# Reading a minibinder interface, swap by swap

The starting design is an 85-residue minibinder set against a putative pyruvate, phosphate dikinase regulatory protein from Lactobacillales. Its first helix makes most of the contacts, flanked by helix 2 with its following loop and by helix 4.

Target: MNTNPVIYVLSDSIGETAQKVVSAVLVQFPTLKITDIRRHPFIEDKMMLNEILNEALKENGVIVHTLVTAEFVDLVTNFCQDTGLSFVDVMSPLTKVLHAKTGIAPKEEPGALHKLDEHYFRRVSAIEFAVKFDDGKDPRSFLLADYVILGISRTSKTPLSMYLANKNYKVANLPLIPEASLPKELFEIDPAKIIGLTSSPEALMKIRTSRLKSLGLNEDSSYSSKERVIEELAYSAKLYSQLGIKVIDVEHRAIEETAALICELP

Starting binder: NEDEEYEEFAISLFKLLVRFLILIEELGVTSEEQFKKEFEQFFKYRGKKNSEIYDKIYKLLAKKFKENGSITFDDLIEVYMEIFN

All structures and effects here come from computational predictions of the interface, not measurements. Swaps always name binder residues. Each variant is built on and compared with the reference, the best design so far.

## 1. E38Y and N85V

What happens when helix 2 takes E38Y and the tail takes N85V?

Result: The pair is predicted to be harmless, and the reference stays. Position 38 loses its salt bridge to target R39, while position 85 trades a hydrogen bond with target R211 for nonpolar contact with I207. Neither polar link appears essential.

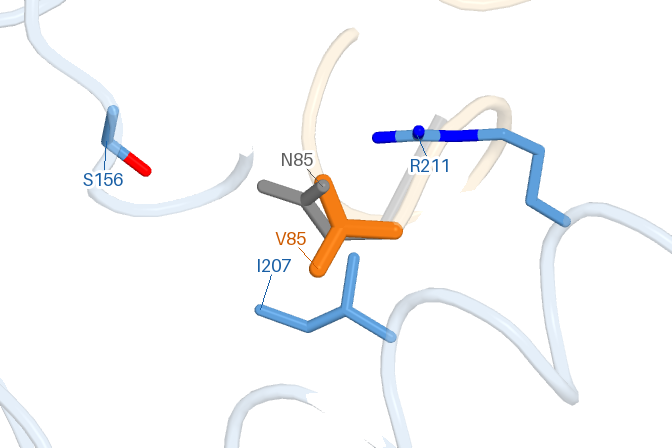
N85V beside target I207 and R211, with the old side chain gray, the new one orange and target residues blue. Dashes in these pictures mark polar contacts in a single prediction; the text goes by what most predictions agree on, which may be fewer bonds.

## 2. E2K and R19E

How do two charge reversals in helix 1, E2K and R19E, fare?

Result: The variant is predicted to bind more weakly and is dropped. Position 2 leaves target L217. R19 bridges target E44 and E128, whereas E19 puts an acid beside E44, a plausible source of repulsion.

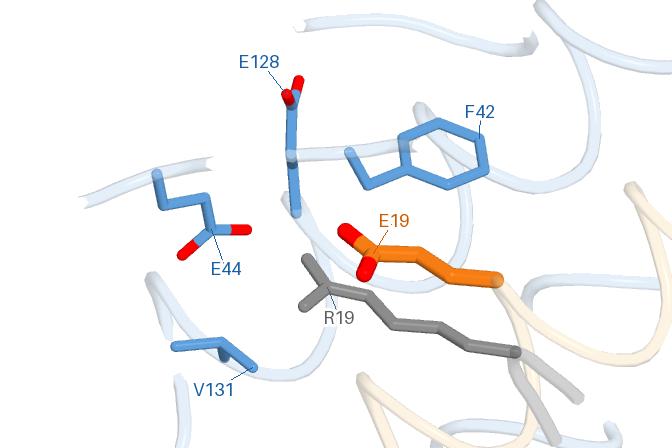
R19E among target F42, E44 and E128.

## 3. E7D and E26A

What follows from shortening two helix 1 side chains with E7D and E26A?

Result: Predicted binding is essentially unchanged, as is the reference. D7 keeps the hydrogen bond to target S153 and salt bridge to R211, though not the bond to R154's backbone. A26 gives up most contact with target I14 but escapes the acidic E16, perhaps an even trade.

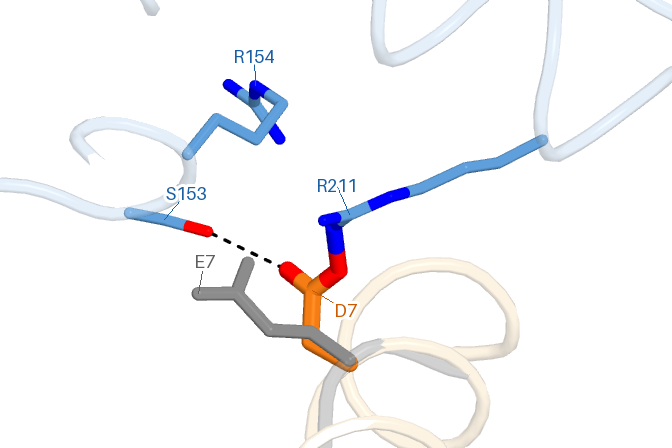
E7D with target S153, R154 and R211.

## 4. D3E and I22L

Do the conservative helix 1 swaps D3E and I22L matter?

Result: This is a better predicted binder and becomes the reference. The longer E3 keeps the salt bridge to target R154 and adds one to R208. L22 retains target I127 but loses I14. The added bridge may explain the gain, though neither swap is tested alone.

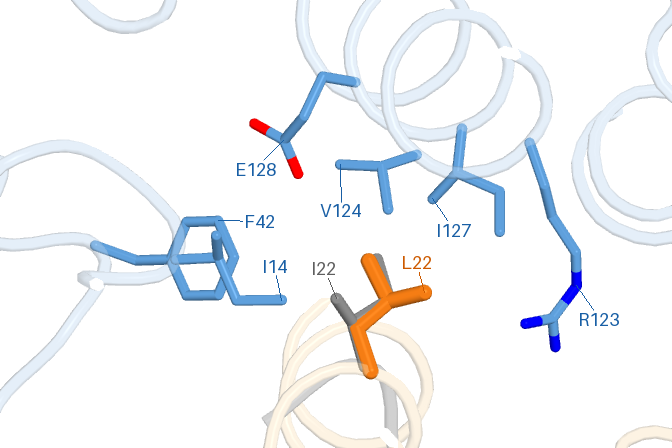
I22L near target I14 and I127.

## 5. E38A and D74E

What about E38A in helix 2 with D74E in helix 4?

Result: The predicted effect is neutral, so neither is kept. The bridge from position 38 to target R39 again seems dispensable, and either acid at 74 only grazes target Y163.

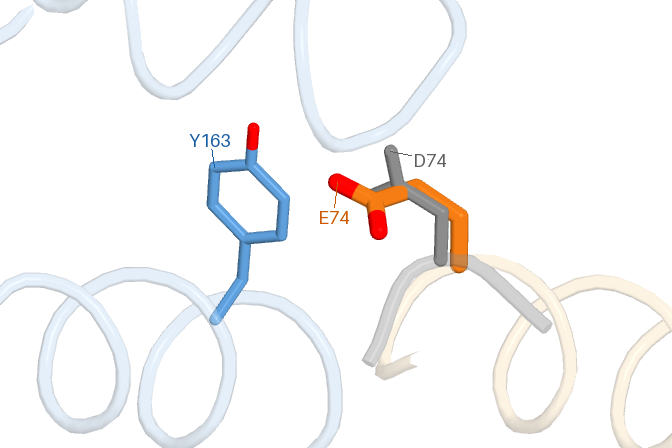
D74E beside target Y163.

## 6. L22M and F73L

How does the interface take L22M in helix 1 and F73L in helix 4?

Result: Together they are predicted to be harmful and are discarded. M22 reaches beyond target I127 to F42, V124 and E128, but L73 loses the contact F73 makes with target Y163. That aromatic pairing may matter more than the extra reach.

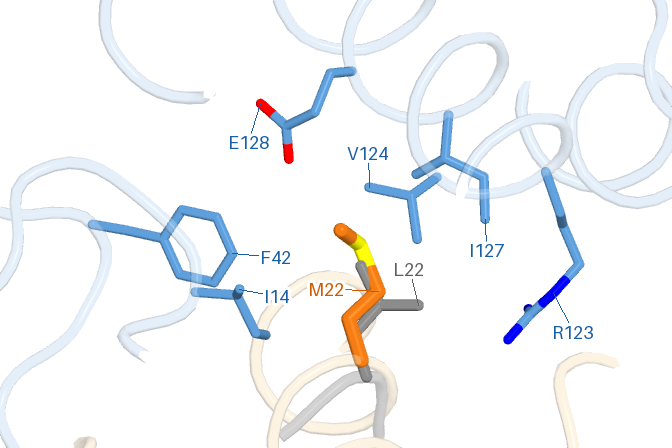
L22M among target F42, V124, I127 and E128.

## 7. L23I and F73R

And if helix 1 takes L23I while helix 4 takes F73R?

Result: The variant is predicted to bind far more weakly, and the reference stands. The binder shifts position. I23 adds target I14 and F42 to its P41 contact. R73 hydrogen-bonds to target N166 and N168, but abandons M162 and Y163 and nears the positive R123. Both variants lacking F73 suffer, suggesting this surface prefers the ring.

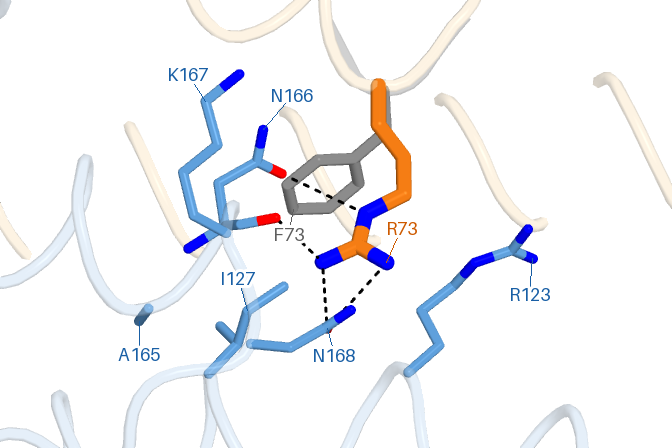
F73R near target R123, N166 and N168, with the old binder overlaid on the new pose.

## 8. F14L and E38K

What do F14L in helix 1 and E38K in helix 2 do?

Result: The predicted effect is positive, and both carry forward. L14 keeps target P159 and M162 and adds T158, perhaps fitting better than the rigid ring. K38 replaces the bridge to target R39 with a hydrogen bond to I37's backbone, while binder E26 now pairs with R39. Either swap could be responsible.

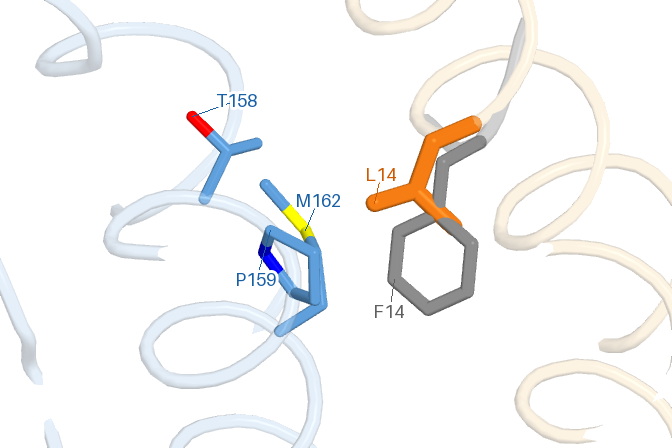
F14L against target T158, P159 and M162.

## 9. I11D and L14M

How do I11D and L14M, a turn apart on helix 1, compare with the reference?

Result: The variant is predicted to bind more tightly and takes over as reference. D11 stays against target T158 and adds a hydrogen bond to it, despite the nearby acidic D134. M14 touches the same target residues as L14. The new bond or methionine's flexibility could account for the gain.

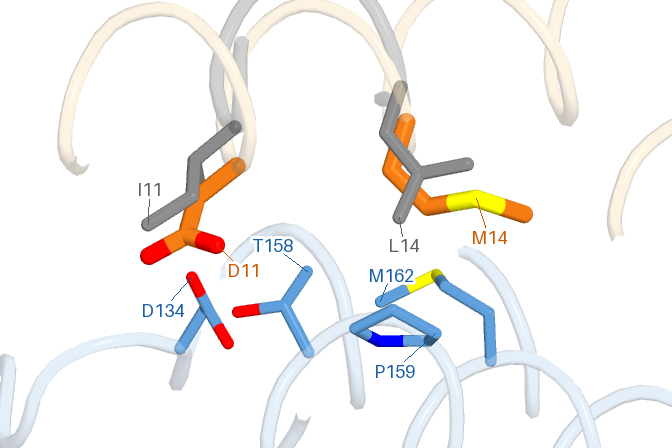
I11D and L14M beside target D134, T158, P159 and M162.

## 10. E2K and I77V

What happens with E2K in helix 1 and I77V in helix 4?

Result: These swaps are predicted to be harmless, and the reference holds. K2 leaves target L217 and only brushes L215; the smaller V77 loses target P159 but keeps I255. Since E2K is tolerated here, R19E is the likelier cause of variant 2's decline.

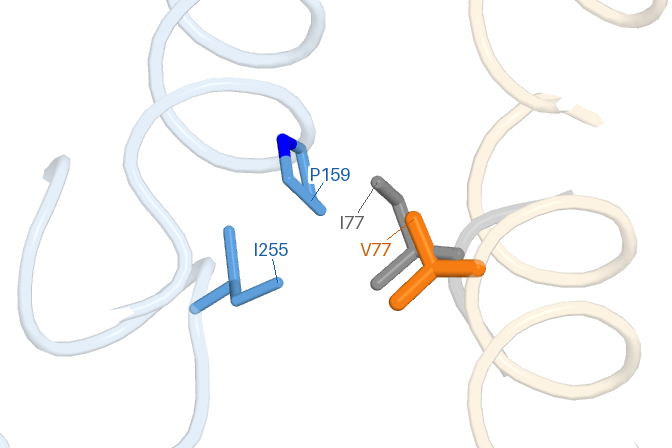
I77V near target P159 and I255.

## 11. Y6K and K44S

What is the effect of Y6K in helix 1 with K44S in helix 2?

Result: This poorer predicted binder is set aside. Y6 lies against target R211 and L215, whereas K6 sits among L212, L215 and L217, a likely mismatch for a charge. S44 loses the salt bridge to target E55, and binder E7 loses its bridge to R211. Any of these could contribute.

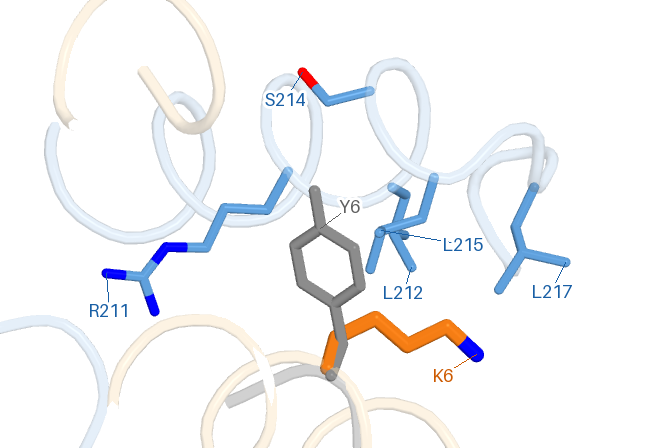
Y6K among target R211, L212, L215 and L217.

## 12. E26I and Y80T

How do E26I in helix 1 and Y80T in helix 4 fare?

Result: The predicted effect is strongly negative, so neither is kept. I26 exchanges the bridge to target R39 for contact with I14. T80 no longer reaches target P159, where Y80 rests. Because position 26 tolerates alanine in variant 3, the missing tyrosine is the stronger suspect.

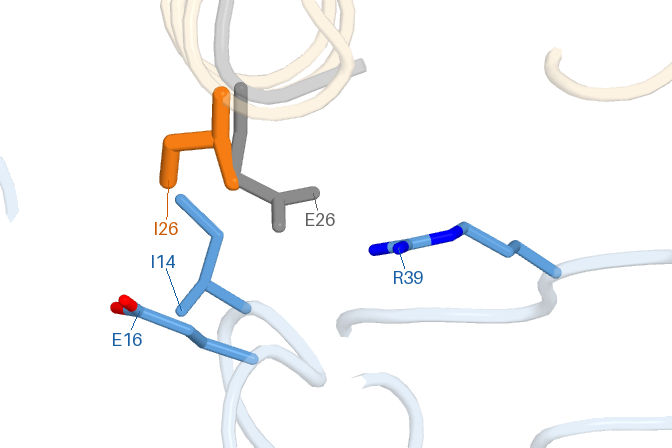
E26I near target I14, E16 and R39.

## 13. Y45A and N85T

What follows from Y45A in the loop after helix 2 and N85T at the tail?

Result: The variant is predicted to bind more weakly and is dropped. Y45 covers target E51 and I52 and hydrogen-bonds to E55; alanine only skims that patch. T85 loses target I207 and R211. With position 85 tolerating valine earlier, Y45A probably costs more.

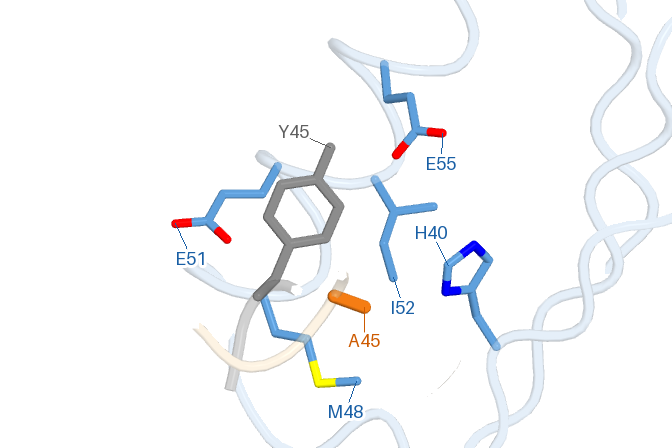
Y45A facing target E51, I52 and E55.

## 14. E7D and E26F

What does helix 1 make of E7D with E26F?

Result: The pair is predicted to be helpful and gives the new reference. D7 keeps the bridge to target R211 and swaps a backbone bond with R154 for a salt bridge. F26 gives up target R39 to lie against I14, E16 and Y120. E7D brings no gain alongside E26A, which hints that the ring matters, though the backgrounds differ.

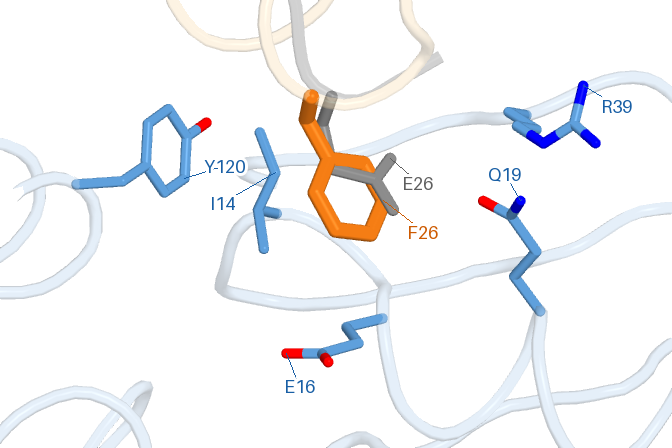
E26F against target I14, E16 and Y120.

## What this target wants

Variant 14 is the best design, a far better predicted binder than the start. It carries D3E, E7D, I11D, F14M, I22L, E26F and E38K.

Final binder: NEEEEYDEFADSLMKLLVRFLLLIEFLGVTSEEQFKKKFEQFFKYRGKKNSEIYDKIYKLLAKKFKENGSITFDDLIEVYMEIFN

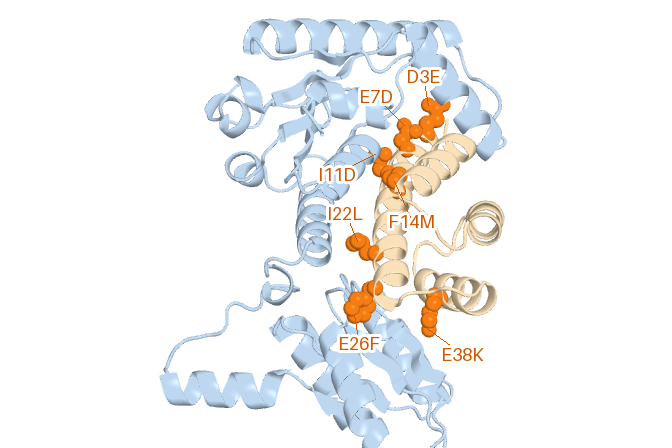
The final complex, target pale blue and binder pale orange, with side chains that differ from the start as orange spheres.

Although every swap is tested in a pair, the predictions favor a consistent pattern. Charges complement the target: binder E3 and D7 face its R154, R208 and R211, binder R19 meets its E44 and E128, and binder K44 meets its E55. Binder position 11 accepts a short polar side chain beside target T158.

Aliphatic side chains suit the middle of helix 1, with binder M14 on target P159 and L22 on I127. Aromatic rings appear to anchor the surroundings: binder Y6 on target L215, F26 on Y120, Y45 on I52, F73 on Y163 and Y80 on P159.

Binder positions 2, 38, 74 and 85 look more forgiving. The predictions argue against an acid at 19 and against replacing those rings with small or charged side chains.